Researcher: The target is an acyltransferase from Gammaproteobacteria, possibly one domain of it: MVTLNQLIHKIYLYFLMKRNPIKFAVVIGVKVGRNCRIIRPNSGTFGSEPYLVDIGDNVTVAKGVEFITHDGSLQLFRAKEPLIELFDKVTIGDNVFVGVNSVLLPGTTIQNNVIVGAGSIVKGILEENSVYAGVPAKYICSLDEFLTRNRSRFSYFRDLNAEDKRKAIIERFIS

The starting minibinder is: EEFSEDFYDELIEIADEALEAFDDDEDGDDEDDEEVFKRIMREVLTKAIETGNEENKEKLREVLEKIMRRPFN

This is the structural model for those sequences.
Amino acid sequence: MVTLNQLIHKIYLYFLMKRNPIKFAVVIGVKVGRNCRIIRPNSGTFGSEPYLVDIGDNVTVAKGVEFITHDGSLQLFRAKEPLIELFDKVTIGDNVFVGVNSVLLPGTTIQNNVIVGAGSIVKGILEENSVYAGVPAKYICSLDEFLTRNRSRFSYFRDLNAEDKRKAIIERFIS
Amino acid sequence: EEFSEDFYDELIEIADEALEAFDDDEDGDDEDDEEVFKRIMREVLTKAIETGNEENKEKLREVLEKIMRRPFN
């Protein structure tokens, strides 16, 4: 049961979540830098304490990423210690890409210029200029090394319209 | 006055329908998010009030009136 003001606020947040994900994040308390993309968030994306999430500049948060600021597993101990809780920050620096469906656990710090591979479970510190992936996420290579290793796989289609891009992709990979 | 989760879910369904219907109208409009929200919600709530049952009409009117007057800052 909620008051009229609470009801309207919840609906407005839902609207923002769909129409302006960056503003949604800021309104619920996330600190978000410039030039970020937050892809298709849901009500749980930024955890139960979004004010513990800090995101720098030029960060892409792909869909399905979860920021976890609270460790609910302490429930197992609350019969004996009923007041305990565990909260921690999740901090992302600048120029970071967080891959689809990754989970960032409490206390995660992602430094500048980092790629997190899709489906990763991240805890602790991810060092700058690096690629991390896996469950749990581990160092894969430097960011420069990633660029060098993959250069022959690059395509250069970003300035094509949708029709021409589709044709170029099909020509390169299917025909 | 307090409102149930079932009523909230109903409003979310109305909002989803409106968001899908009005997506292409935004290409030529430079309104901020609050004004777009008010315009969309006025349109769909007015229709829901006209076609809804008597039980929900008064609640929907309260929501509409509050949305149109509410500052969102």

Modeller: All structures and outcomes here are computed predictions, with no binding measurements behind them.

Researcher: What does p.Ile12Val do? Ile12, in the binder's first helix, packs against target Tyr14.

Modeller: The mutant ranks about level with the parent sequence and is set aside. Valine still reaches Tyr14, so the extra methyl group seems dispensable.

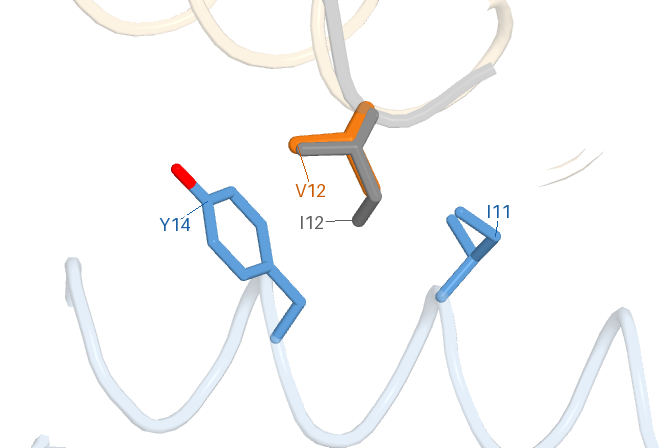
Mutation p.Ile12Val beside target Ile11 and Tyr14, with the old side chain gray, the new one orange and target residues blue. Dashes in these pictures mark polar contacts in a single prediction; a bond that most other predictions lack is treated as absent in the text.

Researcher: What about p.Ile12Ala, p.Glu34Ala and p.Phe37His together? In the second helix, Glu34 grazes target Tyr12, while Phe37 rests on target Ile11, Tyr12 and Phe15.

Modeller: That ranks far worse, with no reliable placement of the binder. Shrinking Ile12 and putting polar histidine against a hydrophobic patch could both cost packing, but their effects cannot be separated.

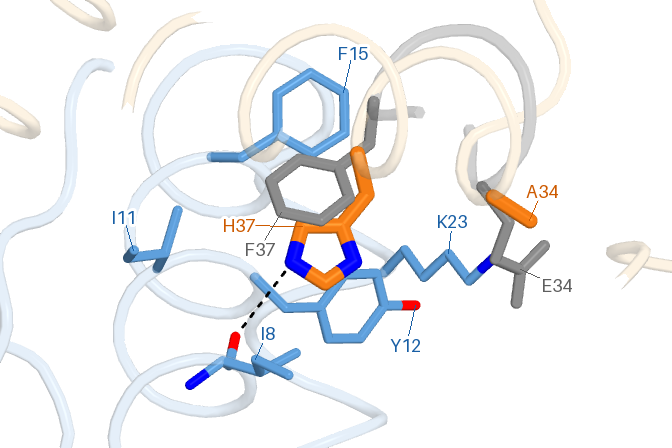
Mutations p.Phe37His and p.Glu34Ala with target Ile8, Ile11, Tyr12, Phe15 and Lys23.

Researcher: And p.Leu19Ile, p.Phe37Leu and p.Lys66Thr? Leu19 touches target Phe15 and Lys18. Lys66, in the third helix, lies against target Leu4 and Ile8 and hydrogen-bonds to Asn5.

Modeller: By the model, this mutant is much less likely to bind, and its position is uncertain. Leucine lacks the flat ring and threonine lacks lysine's reach, though any of the mutations could be responsible.

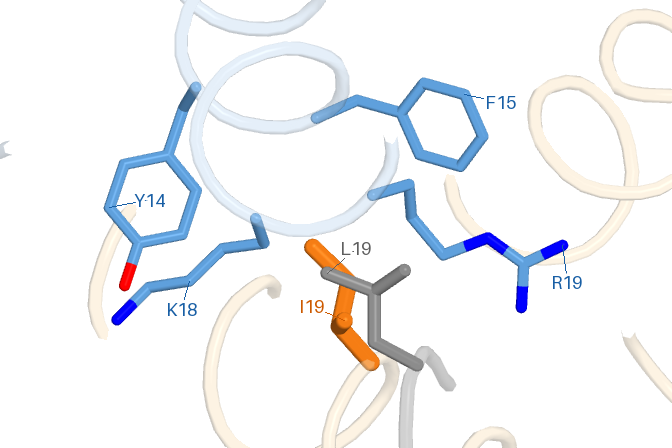
Mutation p.Leu19Ile with target Tyr14, Phe15, Lys18 and Arg19.

Researcher: Next come p.Asp16Glu, p.Glu26Lys and p.Asp33Phe. Asp16 hydrogen-bonds to target Tyr14, and loop residue Glu26 has no lasting contact. Asp33 touches target Leu16, hydrogen-bonds to Asn20 and forms a salt bridge with Lys23.

Modeller: They are predicted to weaken binding greatly. Glu16 keeps the hydrogen bond, and Lys26 stays clear. Phe33 packs against target Tyr12, Phe15, Leu16 and Arg19 but gives up the polar bonds, and binder Phe3, Tyr8 and Val36 each lose some packing. The lost charge pairing may contribute.

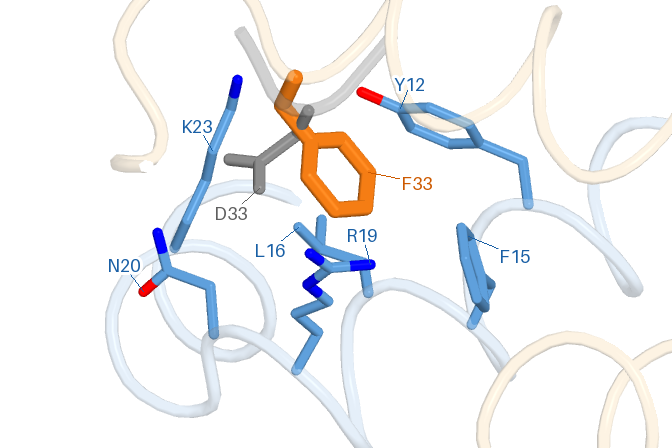
Mutation p.Asp33Phe with target Tyr12, Phe15, Leu16, Arg19, Asn20 and Lys23.

Researcher: How about p.Glu2Trp, p.Asp16Leu and p.Phe37Val? Glu2, in the opening loop, rests on target Met1.

Modeller: This ranks far below the parent sequence, and no dependable complex emerges. Leucine cannot replace Asp16's hydrogen bond, and valine probably underfills Phe37's space. Tryptophan's part is unknown.

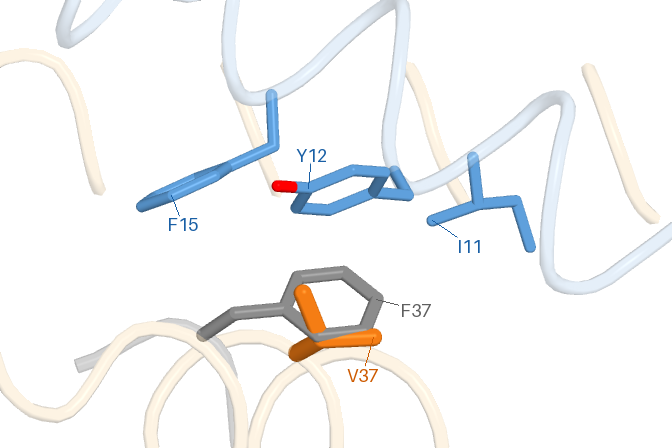
Mutation p.Phe37Val with target Ile11, Tyr12 and Phe15.

Researcher: And p.Glu1Asp, p.Leu11Ala and p.Leu19Arg? Glu1 brushes target Val2, Thr3 and Leu4, while Leu11 packs against target Leu7 and Ile11.

Modeller: Binding becomes far less likely, by the model, with the binder's placement unresolved. Alanine may leave a cavity, and arginine may be repelled by target Lys18 and Arg19.

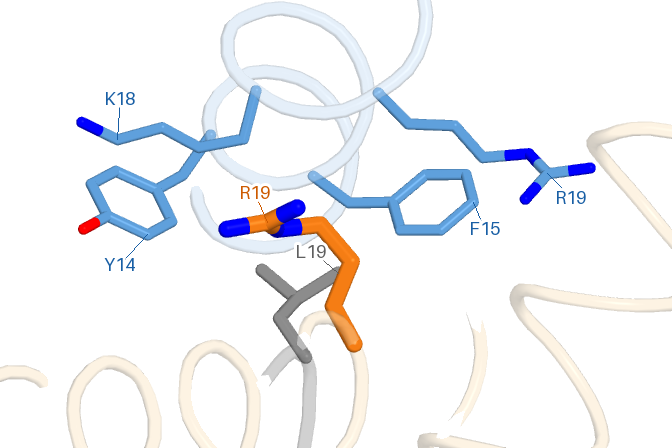
Mutation p.Leu19Arg with target Tyr14, Phe15, Lys18 and Arg19.

Researcher: What of p.Phe3Trp with p.Phe37Tyr? Phe3 lies on target Thr3, Leu4 and Leu7, and its backbone hydrogen-bonds to that of Val2.

Modeller: The pair ranks much worse. Trp3 keeps the backbone bond but trades target Leu4 for Val2, and Tyr37 loses target Ile11. Some packing forms elsewhere, but binder Asp33 loses its bond to target Asn20. The bulkier side chains may shift the fit.

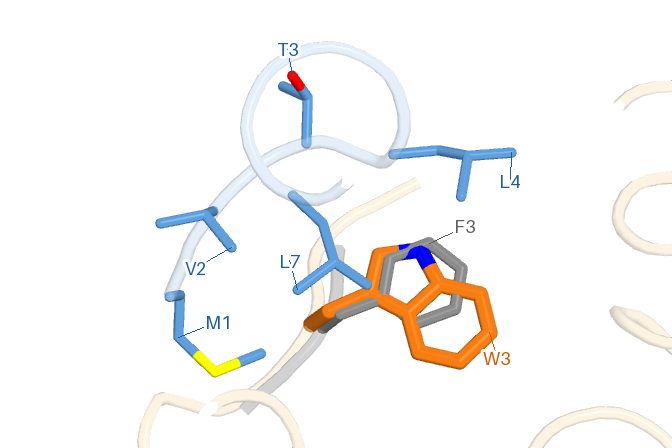
Mutation p.Phe3Trp with target Met1, Val2, Thr3, Leu4 and Leu7.

Researcher: What does p.Asp9Leu do? Asp9 sits in the first helix without a stable target contact.

Modeller: It is predicted to strengthen binding, and this mutant becomes the parent sequence. Leu9 makes no stable contact either, but binder Ile12 gains target Ile11, and Leu19 exchanges target Lys18 for Tyr14. Leucine favors helices more than aspartate does, so it may steady this one.

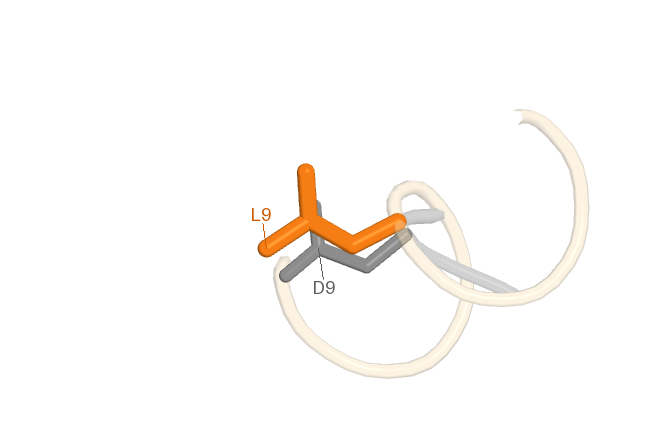
Mutation p.Asp9Leu, with no target residue near enough to draw.

Researcher: Then p.Glu1Thr, p.Glu5Val and p.Asp30Phe? Glu1 skims the target's N-terminus, Glu5 forms a salt bridge with target Lys10, and loop residue Asp30 has no regular partner.

Modeller: The mutant ranks worse. Thr1 remains marginal, and neither Val5 nor Phe30 engages the target. Binder Ile12 loses target Ile11, and Arg70 loses a hydrogen bond to target Asn5's backbone. The missing salt bridge is one plausible cause.

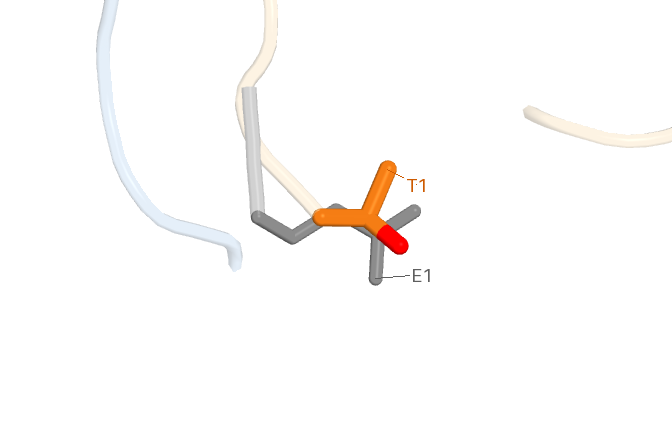
Mutation p.Glu1Thr, with no target residue within drawing range.

Researcher: What about p.Phe37Leu alone, where the ring meets target Ile11, Tyr12 and Phe15?

Modeller: It is predicted to weaken binding sharply, leaving no trustworthy pose. Hydrophobicity alone seems insufficient here: the patch probably needs phenylalanine's size and flat shape.

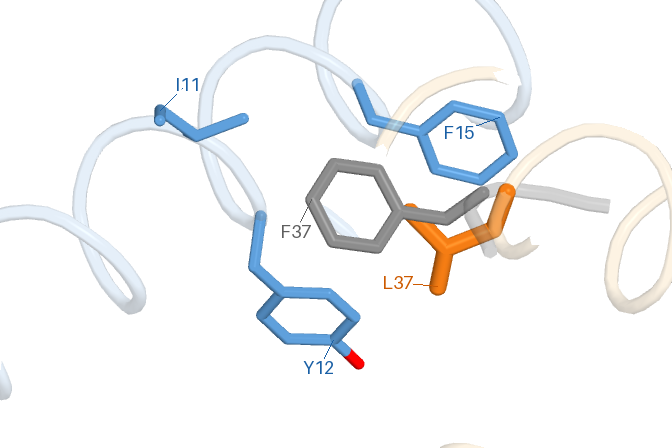
Mutation p.Phe37Leu with target Ile11, Tyr12 and Phe15.

Researcher: And p.Ser4Lys, p.Asp24Leu and p.Phe37Met? Ser4 just reaches target Met1, and Asp24 just reaches target Arg19.

Modeller: That combination ranks far worse and cannot be placed with confidence. Flexible methionine may be a poor substitute for the ring, although the other mutations could contribute.

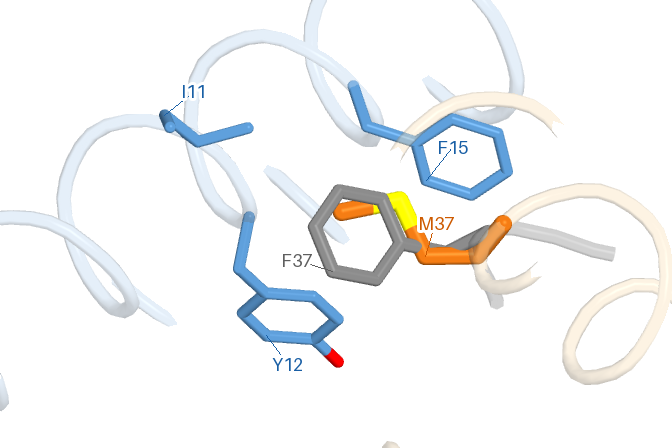
Mutation p.Phe37Met with target Ile11, Tyr12 and Phe15.

Researcher: How does p.Asp16Glu fare alone? Asp16 both packs against and hydrogen-bonds to target Tyr14.

Modeller: By the model, it is much less likely to bind. Glu16 leaves Tyr14, binder Phe3 loses its backbone bond, and Glu5 loses its salt bridge, while Tyr8 gains target Val2. Glutamate did reach Tyr14 in the earlier mutant, which also ranked far worse, so its extra length may disturb the overall fit even when the bond forms.

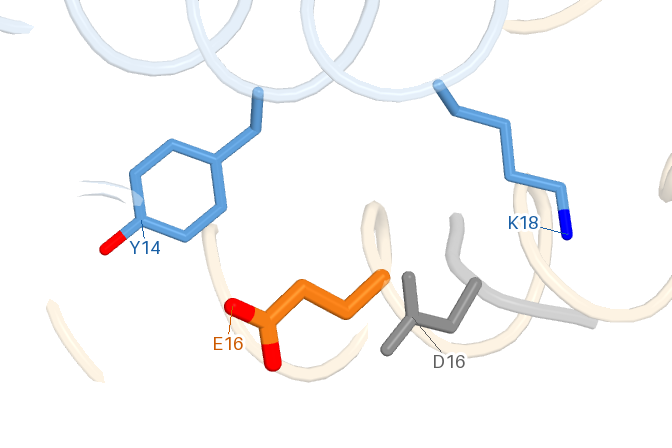
Mutation p.Asp16Glu with target Tyr14 and Lys18.

Researcher: What about p.Asp29Ile? Asp29 lies in the loop between the first two helices, with no persistent target contact.

Modeller: It ranks far worse. Ile29 has no lasting contact either, but the pose changes. The loop's backbone now bonds to target Arg19, while binder Lys66 loses target Leu4 and Ile8, and Glu5 loses target Lys10. Aspartate may help shape the loop that positions the helices.

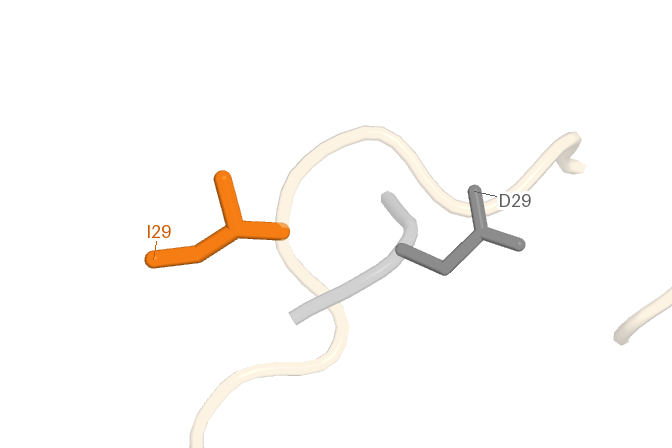
Mutation p.Asp29Ile, with the old binder laid onto the new pose and no target residue near enough to draw.

Researcher: And p.Glu2Leu with p.Leu11Ile? Glu2 touches target Met1, and Leu11 touches target Leu7 and Ile11.

Modeller: This mutant is more likely to bind, by the model, and becomes the parent sequence. Leu2 covers target Met1 and Thr3. Binder Ile11 keeps target Ile11 but loses Leu7, and Val36 loses target Arg19. Leucine plausibly suits the nonpolar methionine, though neither mutation is isolated.

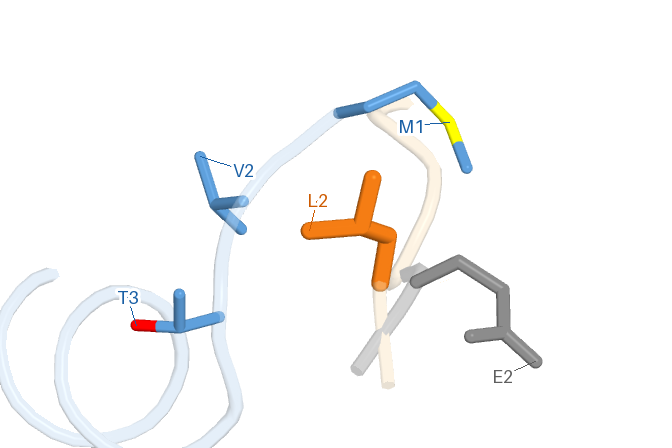
Mutation p.Glu2Leu with target Met1, Val2 and Thr3.

Researcher: What of p.Glu1His, p.Asp23Lys and p.Phe72Asn? Glu1 and Asp23 only brush the target, the latter at Arg19. Phe72, in the binder's tail, packs against target Ile8 and Tyr12.

Modeller: The ranking is essentially unchanged, so the parent sequence stays. His1 remains peripheral, Lys23 grazes target Lys18, and Asn72 disengages. Binder Arg70 picks up target Tyr12 and Val36 regains Arg19, which may compensate.

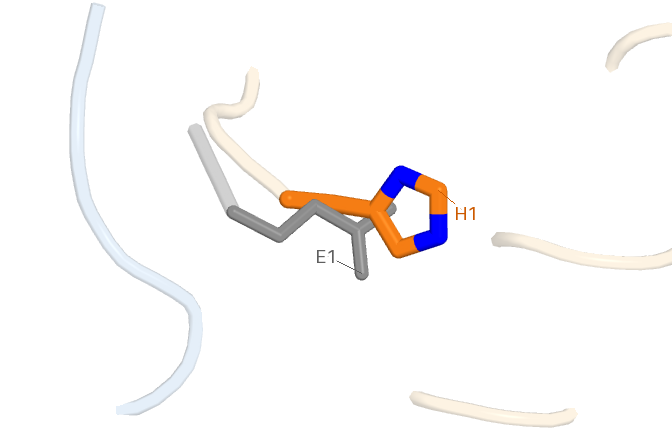
Mutation p.Glu1His, with no target residue close enough to show.

Researcher: And p.Ala15Leu, p.Leu19Met and p.Asn73Met? Ala15 and the terminal Asn73 lack regular contacts, while Leu19 rests on target Tyr14 and Phe15.

Modeller: The mutant ranks better and is kept. Leu15 lightly touches target Ile11, Tyr14 and Phe15, Met19 packs against Phe15 and Lys18, and Met73 reaches His9. Added nonpolar coverage may explain the gain, with no single mutation credited.

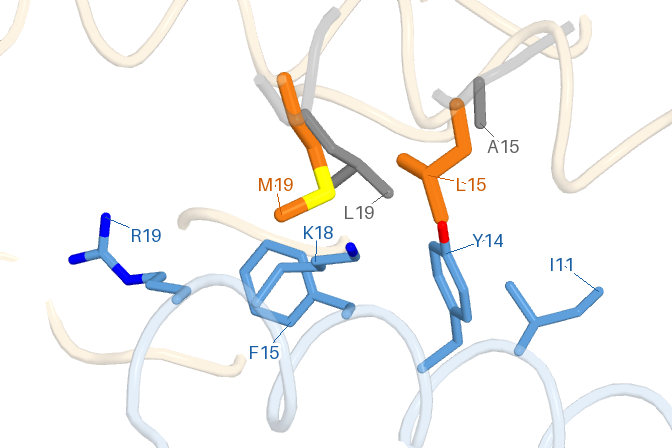
Mutations p.Leu19Met and p.Ala15Leu with target Ile11, Tyr14, Phe15, Lys18 and Arg19.

Researcher: Which design is best overall?

Modeller: That last mutant, which ranks far better than the start and has a confidently predicted interface. It carries p.Glu2Leu, p.Asp9Leu, p.Leu11Ile, p.Ala15Leu, p.Leu19Met and p.Asn73Met: ELFSEDFYLEIIEILDEAMEAFDDDEDGDDEDDEEVFKRIMREVLTKAIETGNEENKEKLREVLEKIMRRPFM

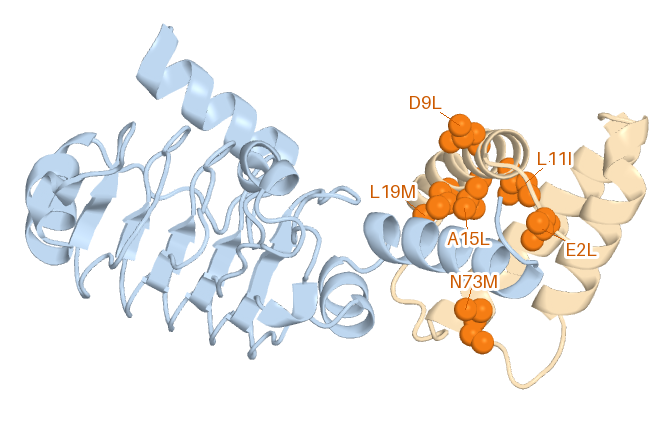
The final complex, with the target pale blue, the binder pale orange and side chains differing from the start as orange spheres.

Researcher: What does this target want from a binder?

Modeller: The predictions favor nonpolar cover along its N-terminal helix, centered on binder Phe37 against target Ile11, Tyr12 and Phe15. Binder Phe3, Phe7, Tyr8, Ile11, Ile12, Lys66 and Ile67 cover the stretch from target Leu4 to Tyr14, with Leu2, Met19 and Met73 at the edges. Position 12 also accepts valine.

Around that core, they favor short Asp16 at target Tyr14 and, less certainly, acidic Glu5 at target Lys10 and Asp33 at target Arg19, Asn20 and Lys23. Away from the interface, they favor leucine at binder position 9 and aspartate at 29. They argue against replacing Phe37, lengthening Asp16 or making position 29 hydrophobic.